Q: What chemical problem does this site pose?

A: The target, a cupin type-2 domain-containing protein from Corynebacterium, presents positively charged side chains beside hydrophobic ones, across strands, loops and a short helix. A nanobody has to accommodate both. All structures and binding outcomes here come from computation, not experiment.

Q: Take these sequences, each numbered sequentially rather than by an antibody scheme.

Target: MNPSIPGLTITELPESLARPETERRLPSTGRIFKAPGADIISFTFSPGQVLGDHHAPYPITVHCLIGEVDFAIGEDTIRMKEGTLLHLEEGITHHVQATADATEPATILVSLLTGGREAQQ

Starting nanobody: EVQLVESGGGLVQPGGSLRLSCAASDYNFDVYDMGWYRQAPGKGREFVAAILLGGIKLYADSVKGRFTISRDNSKNTVYLQMNSLRAEDTAVYYCAADESGRVNAEYWGQGTQVTVSS

Modelled complex:
């Protein structure tokens, strides 16, 4: 029995991660949880999938949990492998894609560090 | 289980503007990735724009700079602002929702006609 504790949000990542979807051009998404100060989302990239140029209205962390992805800012590309963790300031345009030779899905965990602010959508 | 209803289509001259709306029936709207697709007569359905969880907006190259997607979770509505319309934008526009984290949980509206004609 798991008691409810005020102010606490708990989830189990393996079960809550976005499941692979191969019939979309975009990666599959899964919200892990949305709580005051943070919005936690997983993205799972099947081979060939790309999350094209975008930026976030908050600072983010990106943590590669499964497999590898290519994370690009301008002309620079970072191969994120399992365990790679980065922080990106708000407003910086980037894109993320499955590696060119991927044969298996890859999953990243993105934390939007909202700090209690509302974003414009 | 979500029902999607598009509106805002119509006849417009080249260079004109239209705003499409897609109202969703599900009260838990913010778990969906939302998108717009279009289908011209005799062609396959093509991607136009998407707004994903976290507010990420993506566009087909053919509409970048002319179309803007947005969502209002308090109204369970996604919008497509279409500016600088061209004859090749003529199509039935469909709203789509994809429930995050579920395989094959894809929902479609019945479409709204956009005709760009002089």

What would you expect from A50K, L53R and S100T together?

A: Expect weaker binding, likely. The binder's Leu53, in CDR2, rests against the target's Arg31 and Ile41, while Ala50 and Ser100 only graze the target. The candidate has no reliable pose. Added positive charge may be unwelcome near arginine, but no change is isolated.

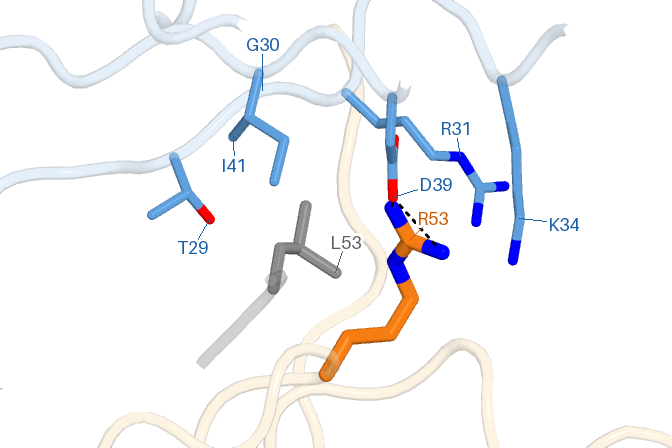
L53R near the target's Arg31 and Ile41, with the old side chain gray, the new one orange and target residues blue. Here and below, any dashes link polar atoms that lie close in one sampled model; a bond that most other predictions lack is treated as absent in the text.

Q: Predict how L53Q, I56M and K57R shift affinity.

A: Downward; affinity likely drops. These CDR2 changes disturb both the Leu53 packing and Ile56's contact with the target's His54, while Lys57 is peripheral. No dependable pose emerges to separate their effects.

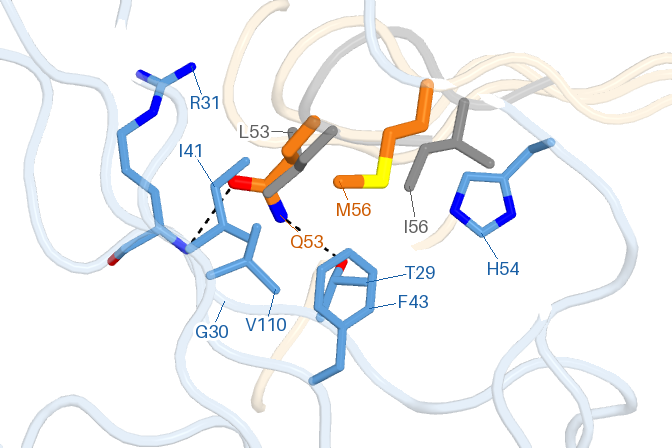
L53Q and I56M near the target's Arg31, Ile41 and His54.

Q: Does N104Q in CDR3 tend to improve or spoil binding?

A: Neither, by prediction. Asn104 has no stable contact. The longer glutamine reaches a hydrogen bond with the target's Glu21, without evident benefit.

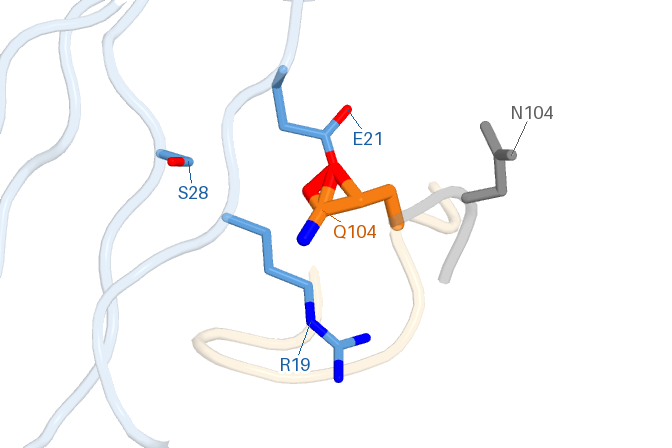
N104Q beside the target's Arg19, Glu21 and Ser28.

Q: Does the D30E candidate bind less well than the current lead?

A: No, it is predicted to bind about as well. In CDR1, Asp30's backbone hydrogen bond to the target's Arg31 fades to a slight touch, while the binder's Ser100 gains one to the backbone of the target's Thr29, perhaps compensating.

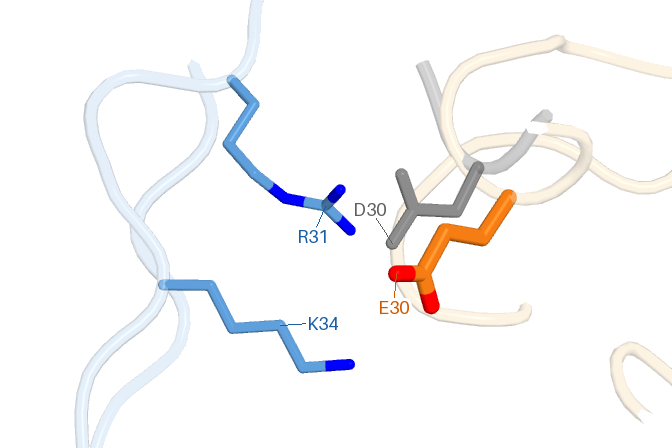
D30E beside the target's Arg31 and Lys34.

Q: What would you expect from D33E, also in CDR1?

A: Expect roughly unchanged binding. Glutamate keeps aspartate's hydrogen bond and packing with the target's Thr29 and adds a salt bridge to its Arg24. The contacts don't explain why that brings no gain.

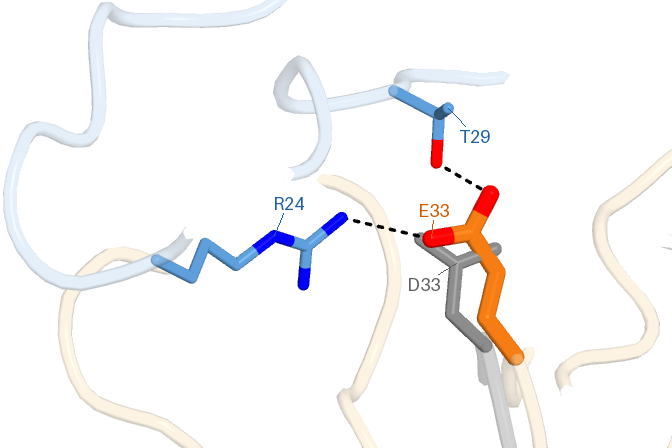
D33E with the target's Arg24 and Thr29.

Q: Which way does L58M move affinity?

A: Neither direction; affinity is likely unchanged. Both hydrophobic side chains at this CDR2 position lie against the target's Leu26, Leu51 and Gly52.

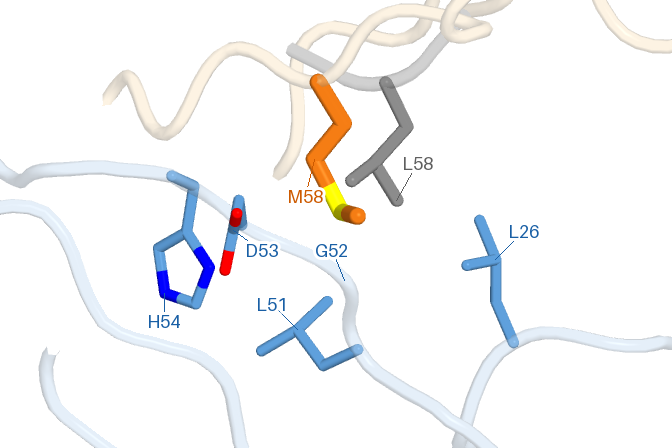
L58M among the target's Leu26, Leu51 and Gly52.

Q: Does I56S help or harm binding?

A: It is predicted to harm it. Small, polar serine offers little of the surface that isoleucine lays against the target's His54, which may be why the pose becomes uncertain.

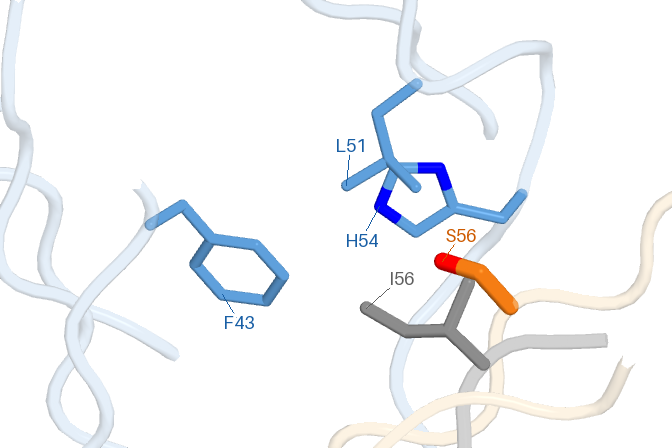
I56S near the target's Phe43, Leu51 and His54.

Q: Does D98L bind less well than the current lead?

A: Yes, less well in the prediction. Asp98, in CDR3, forms a salt bridge with the target's Arg24. Leucine cannot, and no convincing pose appears, though the cause could be its bulk as well as the missing charge.

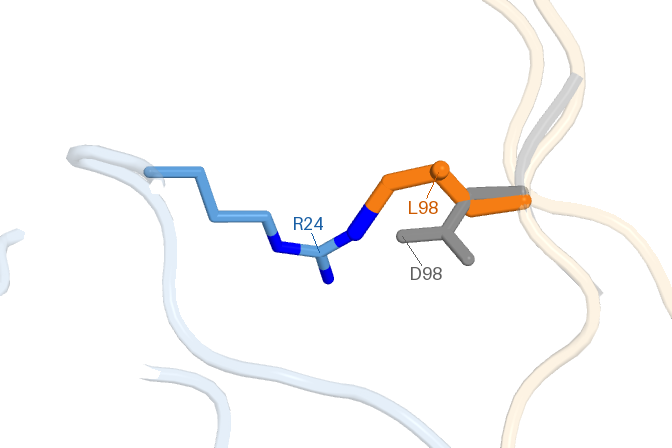
D98L beside the target's Arg24.

Q: What would you expect from L53R, D98N and N104T?

A: Expect weaker binding, likely. The candidate puts positive charge near the target's Arg31, neutralizes the partner of its Arg24 and alters the uninvolved Asn104. Its placement is unresolved, so the starting design remains the current lead.

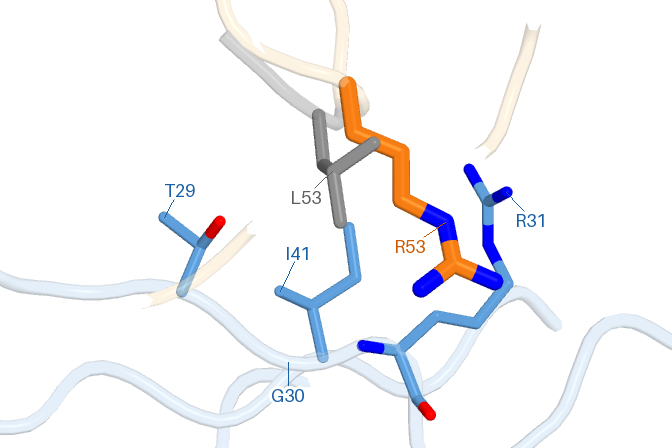
L53R, laid onto the earlier design's pose, near the target's Arg31 and Ile41.

Q: Predict the direction for V31D in CDR1.

A: Upward; affinity likely rises. Valine has no lasting contact, whereas aspartate forms a salt bridge with the target's Arg31, so an idle position now complements the target's charge. This becomes the current lead, in which the binder's Asp30 also pairs with Arg31, and its Asp33 with Arg24.

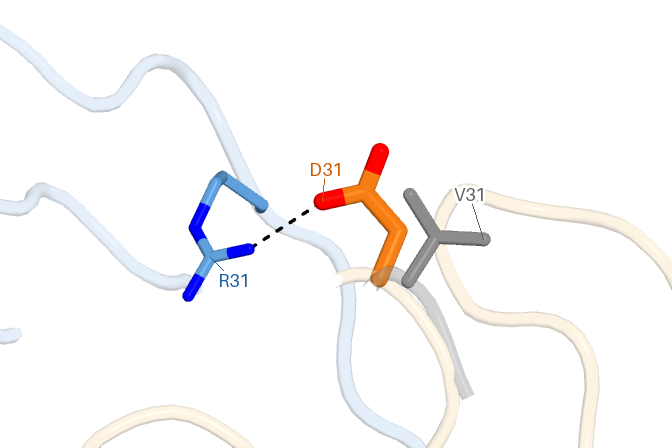
V31D beside the target's Arg31.

Q: Do L53Y, G54D and S100Q together improve or spoil binding?

A: They are predicted to spoil it badly. Leu53 now fits against the target's Thr29, Gly30, Arg31 and Ile41, with the binder's Gly54 and Ser100 skimming the surface nearby. All three replacements are larger, so crowding is plausible, but there is no trustworthy pose to confirm it.

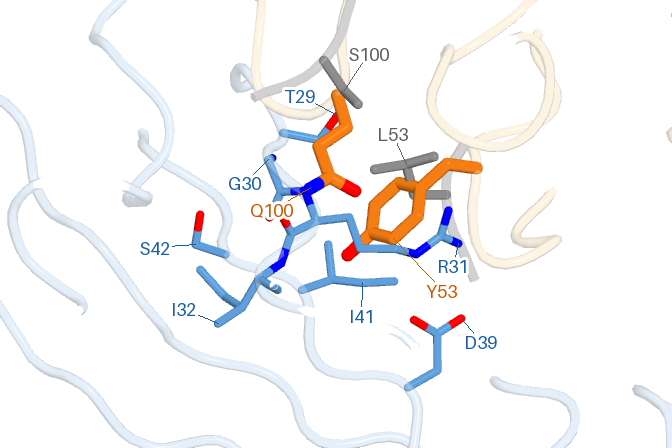
L53Y and S100Q, laid onto the earlier design's pose, near the target's Thr29, Gly30, Arg31 and Ile41.

Q: Does a candidate with D33N, L53Y and D98K bind less well than the current lead?

A: Yes, far less well by prediction. Two acids that pair with the target's Arg24 disappear, one becoming positive, and a bulky ring replaces Leu53. The model cannot place the binder with confidence, and any of these changes could contribute.

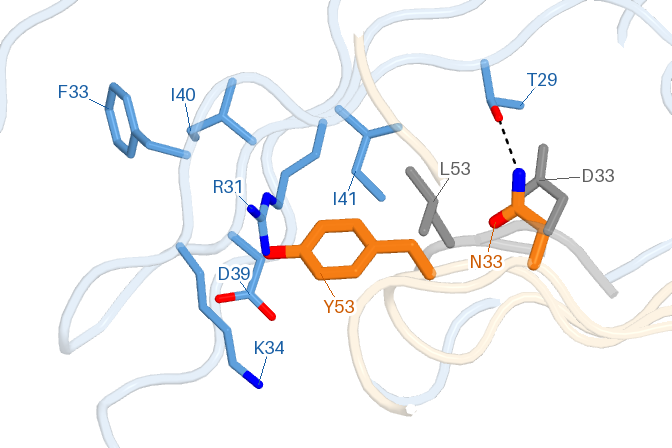
L53Y and D33N near the target's Thr29, Arg31 and Ile41.

Q: What would you expect from G54N alone, in CDR2?

A: Expect weaker binding, likely. Where glycine only brushes the target, asparagine presses on its Ile41, and the binder's Leu52 gains contact with its Phe43. But the binder's Asp30 loses its salt bridge to Arg31, and Leu53 leaves the target's Thr29 and Gly30. The added side chain seems to displace its neighbors.

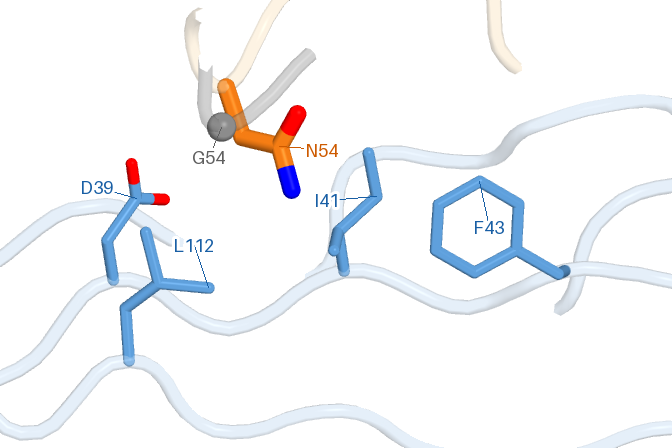
G54N near the target's Asp39, Ile41, Phe43 and Leu112.

Q: Which way does I56S shift affinity in the current lead?

A: Downward; affinity likely drops. Isoleucine here contacts the target's Phe43, Leu51 and His54, and serine keeps only His54. The binder's Asp30 also loses its bridge to Arg31, and Leu53 its contact with Thr29, suggesting that this hydrophobic anchor steadies the wider interface.

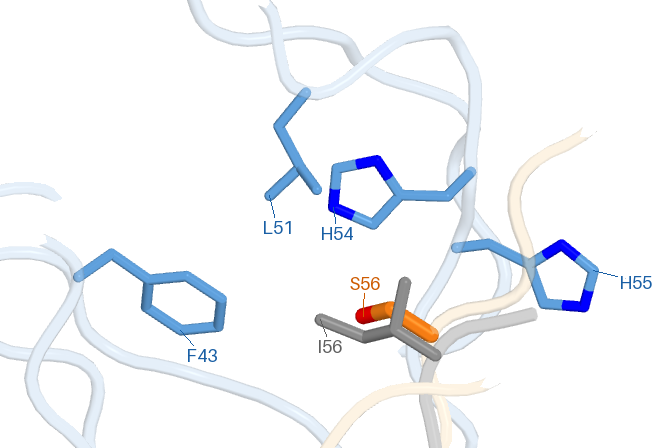
I56S among the target's Phe43, Leu51 and His54.

Q: Do L58I, V103T and N104Q help or harm binding?

A: They are predicted to help, and all three carry forward. Ile58 keeps the target's Leu51 and Gly52 and trades its Leu26 for His54, while the binder's Leu52 takes over Leu26. In CDR3, position 103 loses a faint contact with the target's Glu21, and 104 keeps one. Repacking may explain the gain, but no single change can claim it.

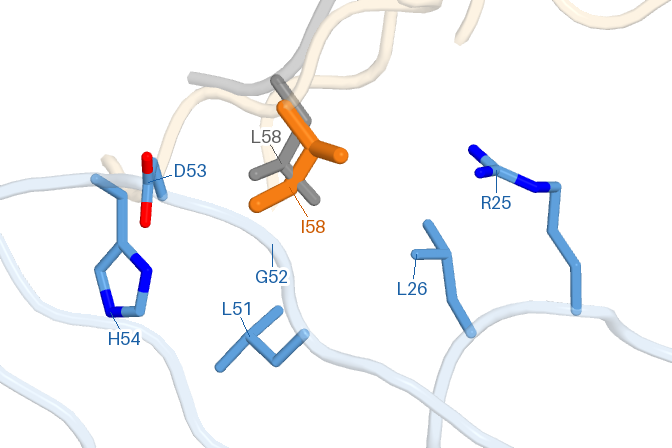
L58I among the target's Leu26, Leu51, Gly52 and His54.

Q: Does D30E on this background bind less well than the current lead?

A: No, about as well in the model. Aspartate forms salt bridges with the target's Arg31 and Lys34, and glutamate hardly reaches either. The contacts leave that tolerance unexplained, and Asp30 stays.

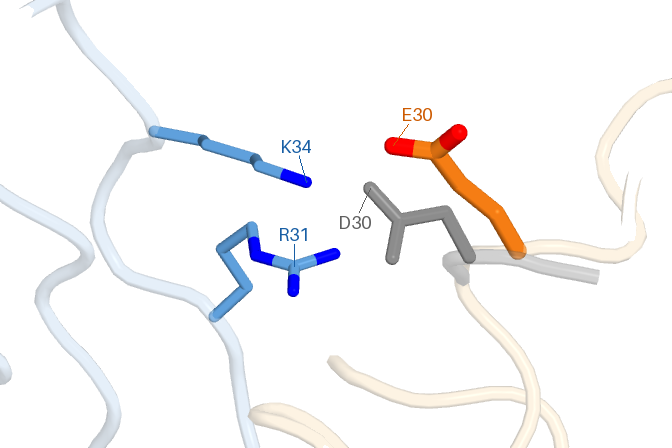
D30E next to the target's Arg31 and Lys34.

Q: What would you expect from D31L?

A: Expect weaker binding, likely. The salt bridge to the target's Arg31 disappears, and leucine, like the original valine, finds no stable partner. That supports charge as this position's contribution.

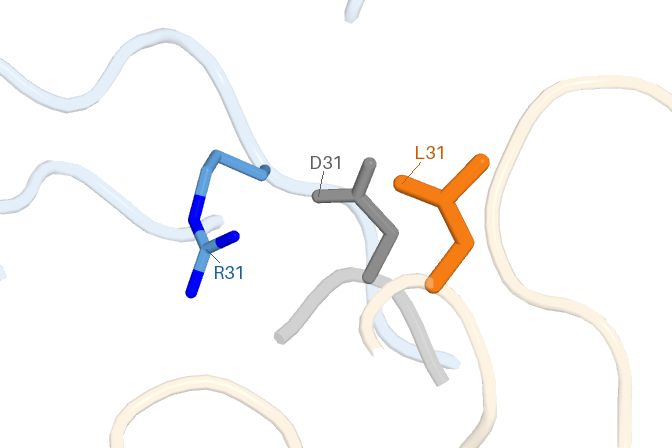
D31L beside the target's Arg31.

Q: Predict the direction for D98T.

A: Sharply upward; affinity likely rises a great deal, making this the current lead. Threonine gives up the salt bridge and only grazes the target's Arg24. The binder's Asp33 loses its bridge too, and its Leu52 leaves Leu26. In exchange, CDR3 engages: Gly101 and Thr103 make backbone hydrogen bonds with the target's Arg19, and Arg102 rests on its Glu15.

Small, branched threonine may let the loop settle differently. Removing the charge seems insufficient, since leucine here fares worse, albeit in the starting design.

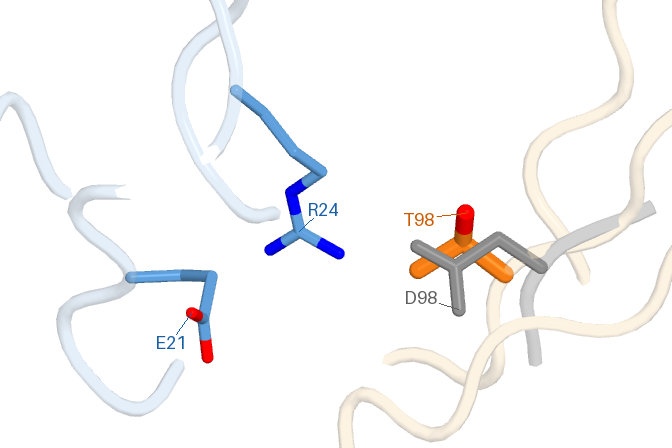
D98T near the target's Glu21 and Arg24.

Q: Does Q104M improve or spoil binding?

A: It is predicted to spoil it severely. Gln104 now lies against the target's Arg19 and Ser28 and hydrogen bonds to its Arg24 and the Thr29 backbone. Methionine, similar in size but lacking the amide, keeps only a slight touch on Arg24. The binder's Asp33 regains its salt bridge, but the new contacts of Gly101, Arg102 and Thr103 vanish. The amide appears to hold this loop arrangement together.

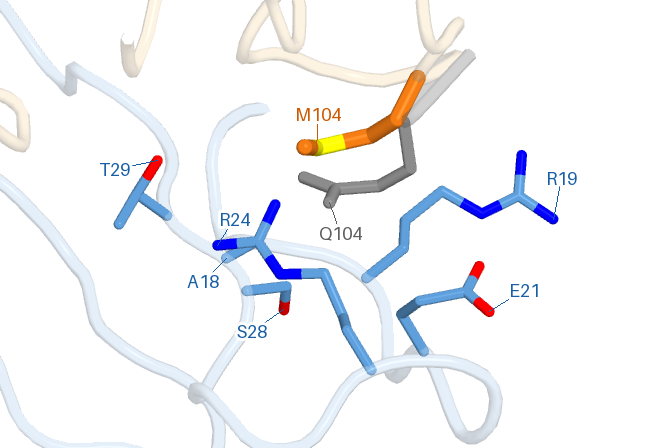
Q104M among the target's Arg19, Arg24, Ser28 and Thr29.

Q: Which design is best overall?

A: The one carrying V31D, L58I, D98T, V103T and N104Q. It is predicted to bind far better than the start, with a confidently modelled interface.

Final nanobody: EVQLVESGGGLVQPGGSLRLSCAASDYNFDDYDMGWYRQAPGKGREFVAAILLGGIKIYADSVKGRFTISRDNSKNTVYLQMNSLRAEDTAVYYCAATESGRTQAEYWGQGTQVTVSS

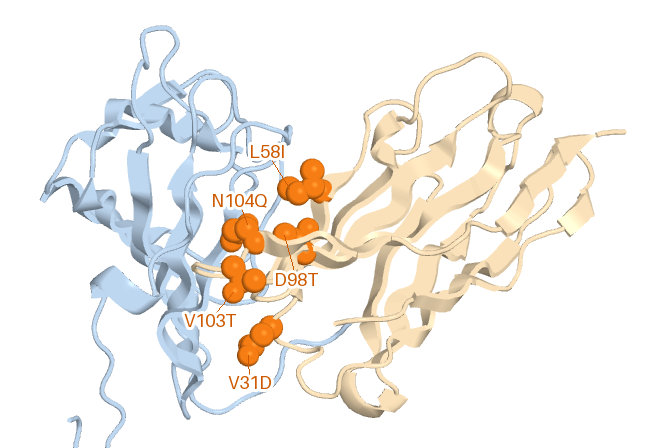
The whole final complex, with the target pale blue, the binder pale orange and side chains that differ from the start as orange spheres.

Q: What does this target want from a binder?

A: In CDR1, the predictions favor acids: Asp31 facing the target's Arg31, Asp30 beside its Arg31 and Lys34, and Asp33 on its Thr29. Glutamate is tolerated at 30 and 33.

In CDR2, they favor hydrophobic packing: Leu53 against the target's Thr29 to Arg31 and Ile41, Ile56 against Phe43 and His54, and Ile58 or a similar side chain against Leu51 and Gly52. The binder's framework Phe47 covers the target's Arg25 and Leu26.

In CDR3, they favor threonine at 98 together with glutamine at 104, with the backbone of residues 101 to 103 bonding to the target's Arg19 and the binder's Glu106 pairing with Arg24.

They argue against hydrophobic replacements for Asp31 or Gln104, serine at 56 and enlarging Gly54. Every candidate replacing Leu53 also fares worse, though always with other changes. Finally, a salt bridge need not be kept at all costs: giving one up can accompany a better predicted fit for a whole loop.